# A minibinder for a Chitinophaga response regulator receiver domain

The target was a response regulator receiver domain-containing protein from Chitinophaga, and the binder was a helical miniprotein of 65 residues. All structures and effects on binding described here were computed, not measured.

Target sequence: MTRKILITESEVDIKLLLSSLLKKHYQISFVNDAKLLLEGAFEKPDLFILNSQLPDHNILEVCRRLKSDINTKEIPILIISASEDIDSLMEACPGDDFIRKPFSGSELLAKVHSAINTNITSK

Starting design: SDLPDMDFDELVVRVVWFVRDHRGHGADPEDVEYAFRLLQFFYENGRMDRETYERLVALLRRLQQ

This is the structural model for those sequences.
């Protein structure tokens, strides 16, 4: 059964990068607007990949919402962040793992594999 | 062929980050031309689908503006 990844990303070049790397291994879906995540209007994935730079919402708000909801709190969250933001983000955000831009294909695939196949919340 | 032993994933990754790294500074025309030639080679030899090829070419062309 193919694992499902829900991705928040609005920049077309990053969407191309992620889809090209991931679609051969996973079923991927993009949402451009974090509003759908806050409303619960999505098919439940096996992994969330969240861009730290969301156009209309604070990444902290989104992560807290997902981790507090019984339907999504066990789903791992991988956060993609620019280098200059990542230290403060790692301190404040309840994401399960982080990946710094720019990243290699192997780095992304390893992080995704680890998140999906390891229940980080059960530690 | 003299093409590097780069696979599809690495070419996509390199082109996207190359374009993003140079958006504000411009890029060496020889590097941009080399990137175009790599994309064309992958596409013509069936190693890259048309949609991915066209989207990456469009990204590179923004560096030539």
């Amino acid at each position: 059964m193919t694992r499902k990844i829900l991705i928040t990303e609005s920049e077309v070049d990053i969407k191309l990068l992620l889809s090209s790397l991931l679609k051969k291994h996973y079923q991927i879906s993009f949402v451009n607007d974090a509003k759908l995540l806050l409303e619960g209007a999505f098919e439940k994935p096996d992994l969330f990949i969240l861009n730290s730079q969301l156009p209309d919402h604070n990444i902290l708000e989104v992560c807290r919402r997902l981790k507090s909801d019984i339907n999504t709190k066990e789903i791992p969250i991988l956060i993609i962040s620019a280098s200059e933001d990542i230290d403060s983000l790692m301190e404040a955000c309840p994401g399960d793992d982080f990946i710094r831009k720019p990243f290699s294909g192997s780095e992304l695939l390893a992080k995704v594999h680890s998140a999906i196949n390891t229940n980080i919340t059960s530690k | 062929s003299d093409l590097p032993d780069m696979d599809f994933d690495e070419l996509v990754v390199r082109v996207v980050w190359f374009v993003r790294d140079h958006r504000g500074h411009g890029a060496d025309p020889e590097d941009v031309e080399y990137a175009f030639r790599l994309l064309q080679f992958f596409y013509e030899n069936g190693r890259m689908d048309r949609e991915t090829y066209e989207r990456l070419v469009a990204l590179l062309r923004r560096l030539q503006q």

The starting design lay against a largely helical face of the target and its neighboring loops. On the binder's first helix, V12, V13 and V16 gathered around target L17, while W17 lay against target I14, L17, K101, P102 and F103 and hydrogen-bonded to the F103 backbone. At one end of this helix, binder F8 rested on target S20, and binder D9 formed a salt bridge with target K24. At the other, binder R20 paired with target E11 and D13. From the binder's third helix, R55 and L56 touched target L16, and L59 touched target D13.

Each new design was made from the best one so far, called the working design, and compared with it. All replacements were in the binder.

1. The pair V12I and R23K was predicted to diminish binding. Isoleucine kept valine's contacts with target L17 and S20, and binder position 23, in a loop, had no steady partner before or after. Binder F8, however, lost its contact with target S20. The extra carbon at position 12 may have crowded that corner, though the two replacements were not tested separately.

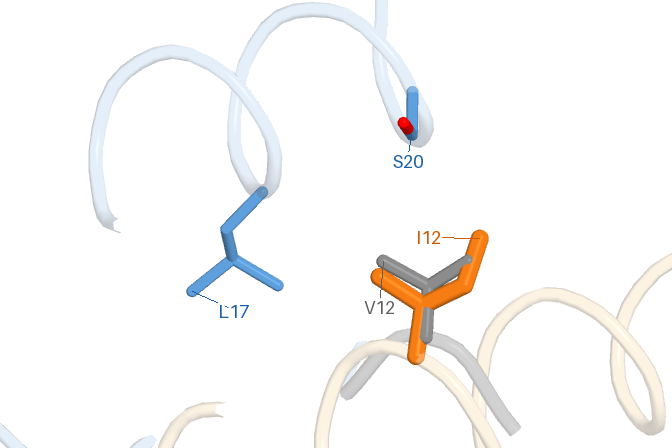
V12I beside target L17 and S20, with the old side chain in gray, the new one in orange and target residues in blue. These views use one predicted model apiece and draw its polar contacts as dashes; the discussion ignores those that don't recur across predictions.

2. With D2P and R55Q, the design scored above the start and became the working design. Binder position 2 had no steady target contact in either form, and glutamine leaned on target L16 as arginine had. The contacts did not explain the gain. Proline may have stiffened the loop near the binder's N terminus.

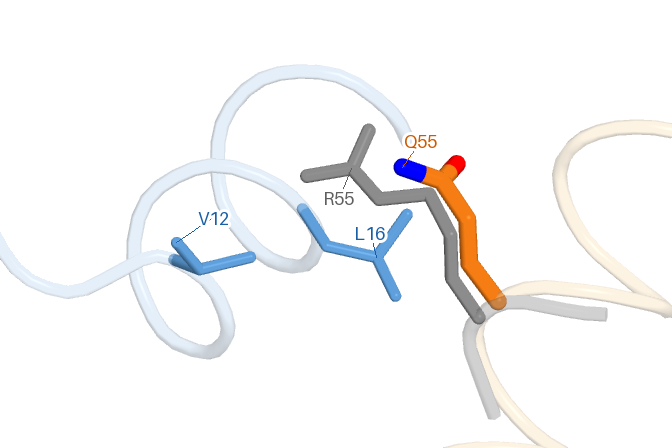
R55Q with target V12 and L16.

3. R20Q together with R23K was disfavored by the calculation. Glutamine stayed against target D13 and I14 but traded arginine's salt bridges to target E11 and D13 for hydrogen bonds. Binder K23 formed salt bridges with both acids, which R23 had only grazed, while binder F8 left target S20. The new charge pairs apparently did not make up for what was lost.

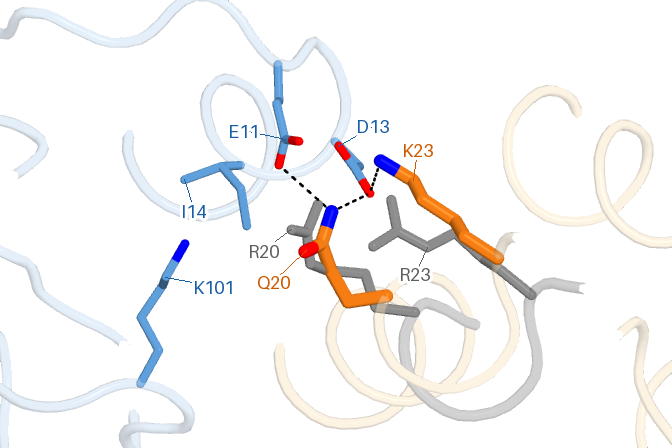
R20Q and R23K with target E11, D13, I14 and K101.

4. The design carrying W17L and Q55L was expected to be a much weaker binder. It could not be placed reliably on the target, so its new contacts were unknown. Leucine has neither tryptophan's broad ring nor the NH that bonded to the backbone of target F103, making W17L the likelier cause, though Q55L may have contributed.

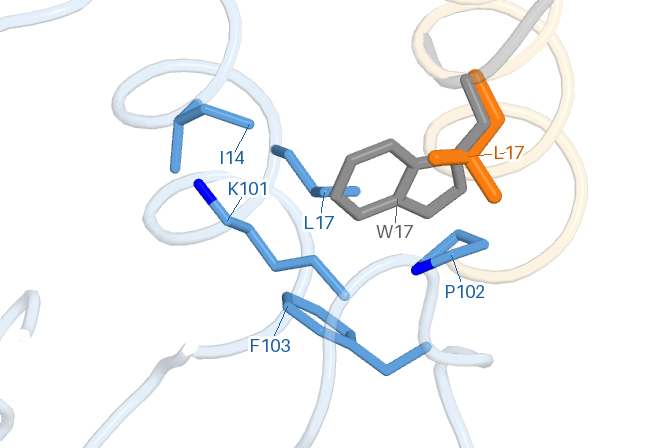
W17L laid onto the earlier design's pose, with target I14, L17, K101, P102 and F103.

5. F8Y with L56R scored far below the working design. The prediction found no convincing arrangement for the complex. Binder L56 had rested on target L16, a nonpolar partner that probably suited a charged arginine poorly. The hydroxyl added at binder position 8, near target S20, could also have interfered.

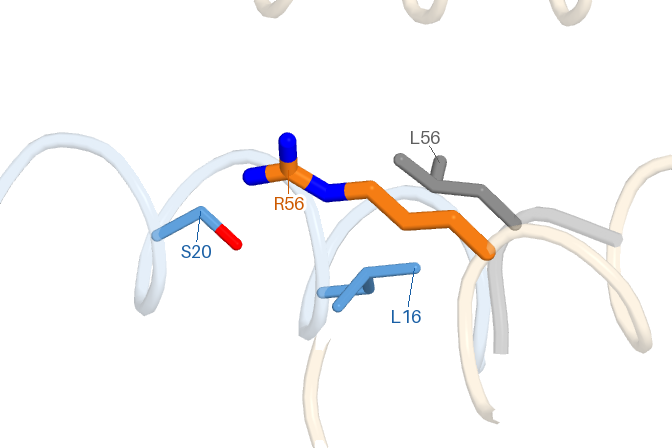
L56R laid onto the earlier design's pose, with target L16 and S20.

6. Two threonine replacements, V12T and W17T, were predicted to diminish binding sharply. The binder's position became uncertain. The first put a hydroxyl where valine had met target L17, and the second left a short stub where tryptophan had reached from target I14 to F103. Both plausibly eroded the hydrophobic center of the interface.

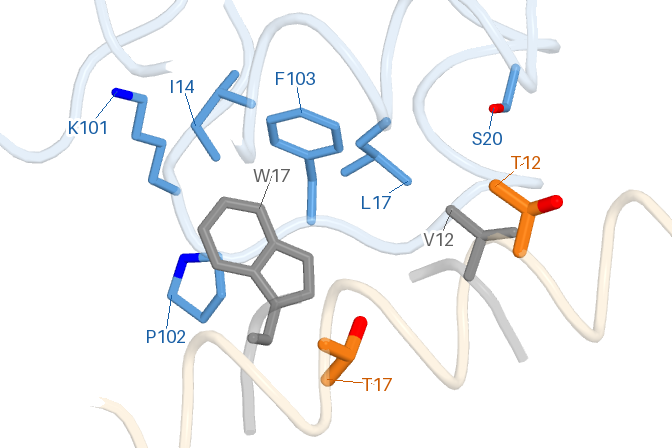
W17T and V12T with target I14, L17, S20, K101, P102 and F103.

7. Combining V12A with W17Y gave a design that was far inferior by the score. No dependable binding mode emerged. Tyrosine is aromatic, but its ring is smaller than tryptophan's and its hydrogen-bond donor sits elsewhere, so it may have missed the backbone of target F103. Alanine also offered less surface to target L17.

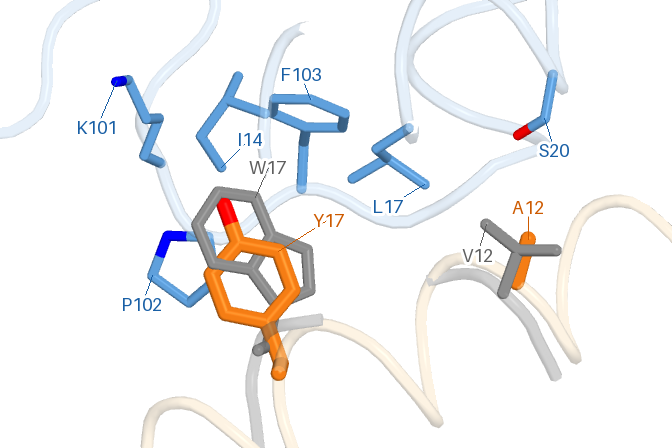
W17Y and V12A with target I14, L17, S20, K101, P102 and F103.

8. V13L and R23N were strongly disfavored by the calculation. Leucine kept valine's contacts with target L17 and S104 but lost target L21, and asparagine gave up arginine's faint touch on target E11 and D13. Binder D9 gained a hydrogen bond to target S20, yet binder F8 parted from that serine and binder R20 no longer lay against target D13. Such scattered changes suggested that the longer leucine had shifted the helix.

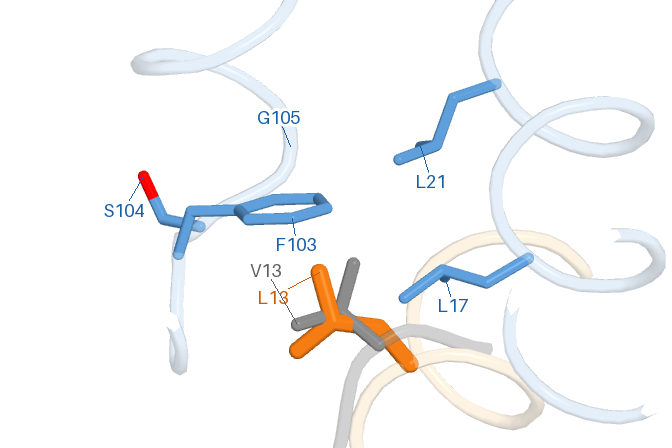
V13L with target L17, L21, F103, S104 and G105.

9. Pairing R20Q with T52I produced a design expected to be a weaker binder. Glutamine again exchanged salt bridges for hydrogen bonds to target E11 and D13, and isoleucine lost threonine's glancing contacts with target L16, S20 and K23. Binder R23 gained a salt bridge to target E11, but binder F8 and V12 both came away from target S20. Both setbacks with R20Q hinted that a neutral, polar side chain fitted this site poorly.

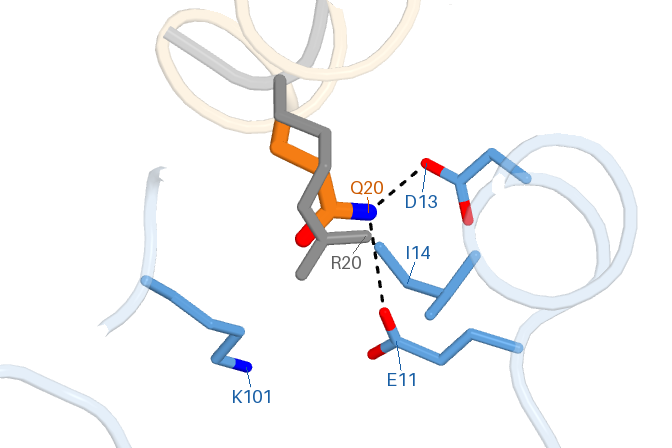
R20Q with target E11, D13, I14 and K101.

10. The V12A and L59I design scored far below the working design. Alanine lost target L17 and only brushed target S20, whereas isoleucine kept leucine's contact with target D13. The visible loss therefore lay at binder position 12, although a β-branched residue at 59 may also have strained the third helix.

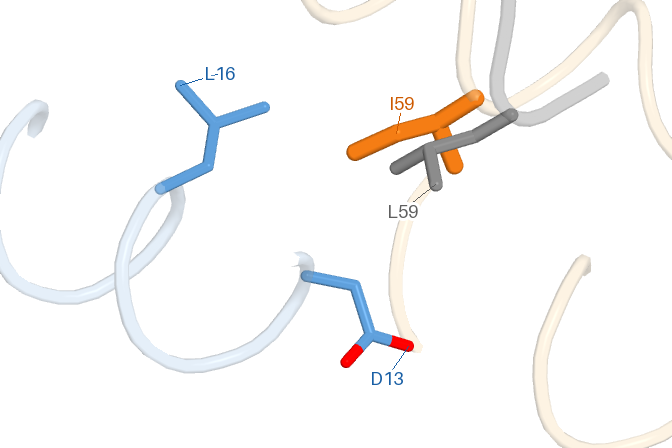
L59I with target D13 and L16.

11. W17M plus L59R was predicted to diminish binding greatly. The binder had no well-defined placement. Arginine might in principle have paired with target D13, but no benefit was evident. Methionine, though hydrophobic, is flexible and cannot donate a side-chain hydrogen bond, so it was probably a poor substitute for tryptophan beside target F103.

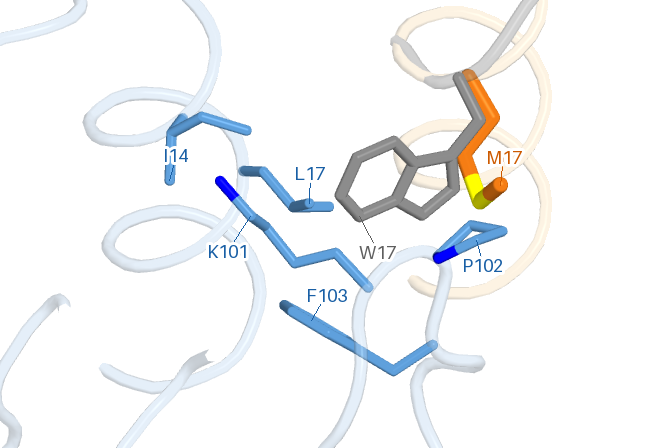
W17M laid onto the earlier design's pose, with target I14, L17, K101, P102 and F103.

12. R20M plus L56Y was predicted to boost binding, and both replacements joined the working design. Methionine kept arginine's contacts with target D13 and I14 and gave up its salt bridges, but also removed a positive charge from beside target K101. Other binder arginines took over, R23 pairing with target E11 and D13, and R62 with target D13. Tyrosine kept leucine's contact with target L16 and reached target S20, adding a hydrogen bond, while binder V12 lost touch with that serine. Either the rearranged charges or tyrosine's longer reach could have supplied the gain.

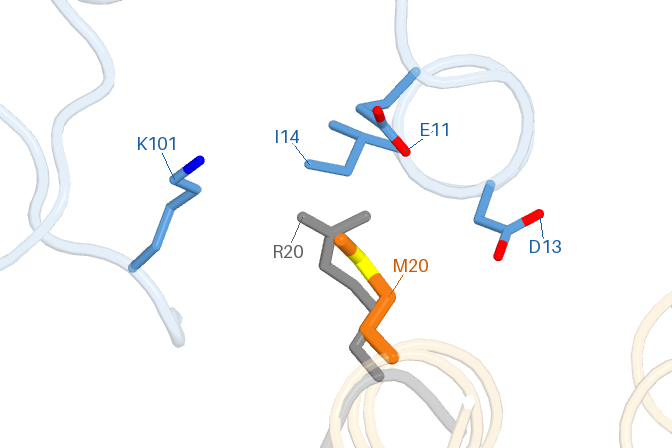
R20M with target E11, D13, I14 and K101.

13. With F8L and Y56V, the design was far inferior by the score to the new working design. Leucine had no lasting target contact, and valine touched only target L16, so target S20 lost both aromatic neighbors and the hydrogen bond. Binder V12 also lost target L17. A new contact between binder L59 and target L16 apparently did not compensate.

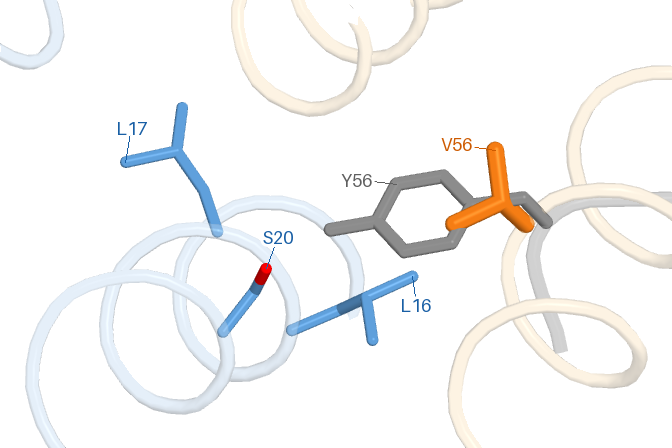
Y56V with target L16, L17 and S20.

14. F8E combined with W17M was heavily disfavored by the calculation. Glutamate traded phenylalanine's contact with target S20 for a salt bridge to target K24. Methionine merely skimmed target I14, L17 and P102, and the hydrogen bond to target F103 was gone. A charge pair at the rim seemed unable to replace close packing at the center.

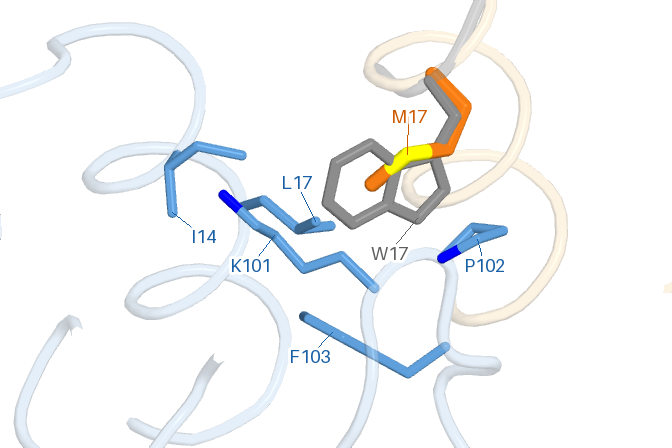
W17M with target I14, L17, K101, P102 and F103.

15. V13T and L59F yielded what was expected to be a much weaker binder. Threonine kept target S104 and hydrogen-bonded to the backbone of target G105, but lost valine's contacts with target L17 and L21. Binder V12 also slipped from target L17 to S20. Phenylalanine retained target D13 and added target L16, so the lost hydrophobic contacts of the first helix were the more visible explanation.

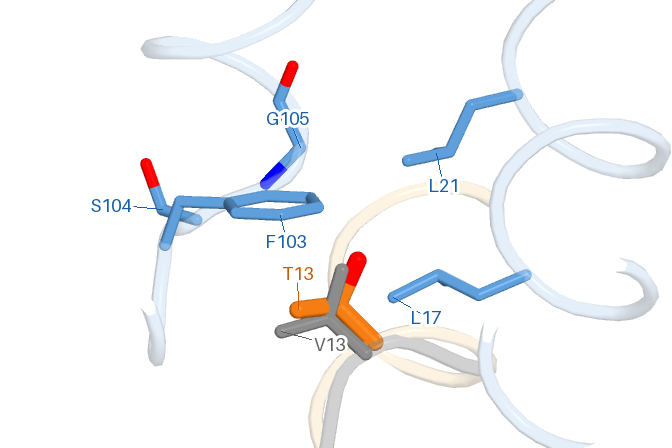
V13T with target L17, L21, F103, S104 and G105.

16. L59F with R62A scored far below the working design. No trustworthy structure of the complex resulted. Alanine could not maintain arginine's salt bridge to target D13, which may have mattered more once binder R20 was gone. Both designs containing L59F fared badly, however, so its bulk may have shared the blame.

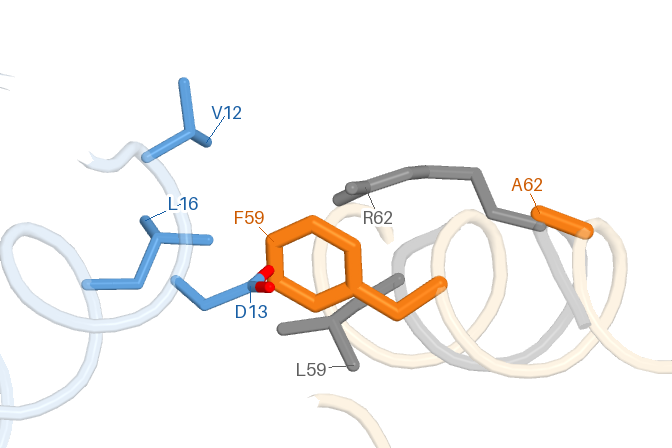
L59F and R62A with target V12, D13 and L16.

The best design overall was design 12, which carried D2P, R20M, R55Q and L56Y. It was far superior to the start by the score, and its interface was predicted with confidence.

Final design: SPLPDMDFDELVVRVVWFVMDHRGHGADPEDVEYAFRLLQFFYENGRMDRETYEQYVALLRRLQQ

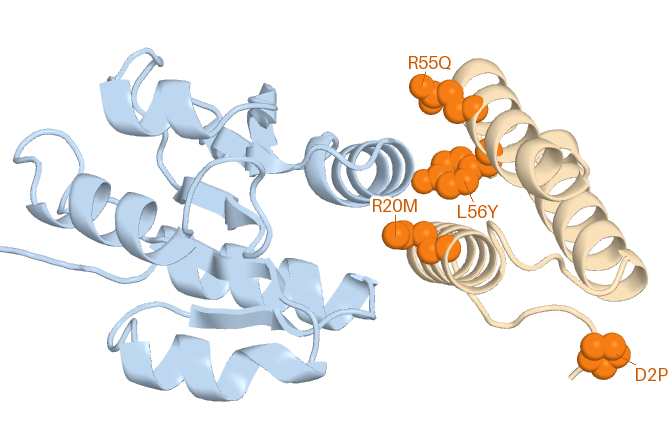
The whole final complex, with the target in pale blue, the binder in pale orange and the side chains that differ from the start as orange spheres.

Against this target, the predictions favored a closely fitted hydrophobic center on the binder's first helix. W17 supplied a broad ring between target I14, L17 and the K101–F103 loop, along with a hydrogen bond to that loop's backbone. Valines at binder positions 12 and 13 covered target L17, with V13 also reaching target L21. Binder V16 and the salt bridge from binder D9 to target K24 persisted but were never varied.

Around that center, the predictions favored aromatic binder residues F8 and Y56 beside target S20, nonpolar M20 over target I14, and L59 against target D13. Positive charge for target E11 and D13 came from binder R23 and R62 in the best design, leaving position 20 uncharged near target K101.

The calculation disfavored designs that replaced binder W17, made either valine at 12 or 13 larger or polar, shrank V12, put glutamine at 20, put arginine or valine at 56, or changed F8, L59 or R62. Because every replacement came with a partner, these preferences for single positions remained inferences.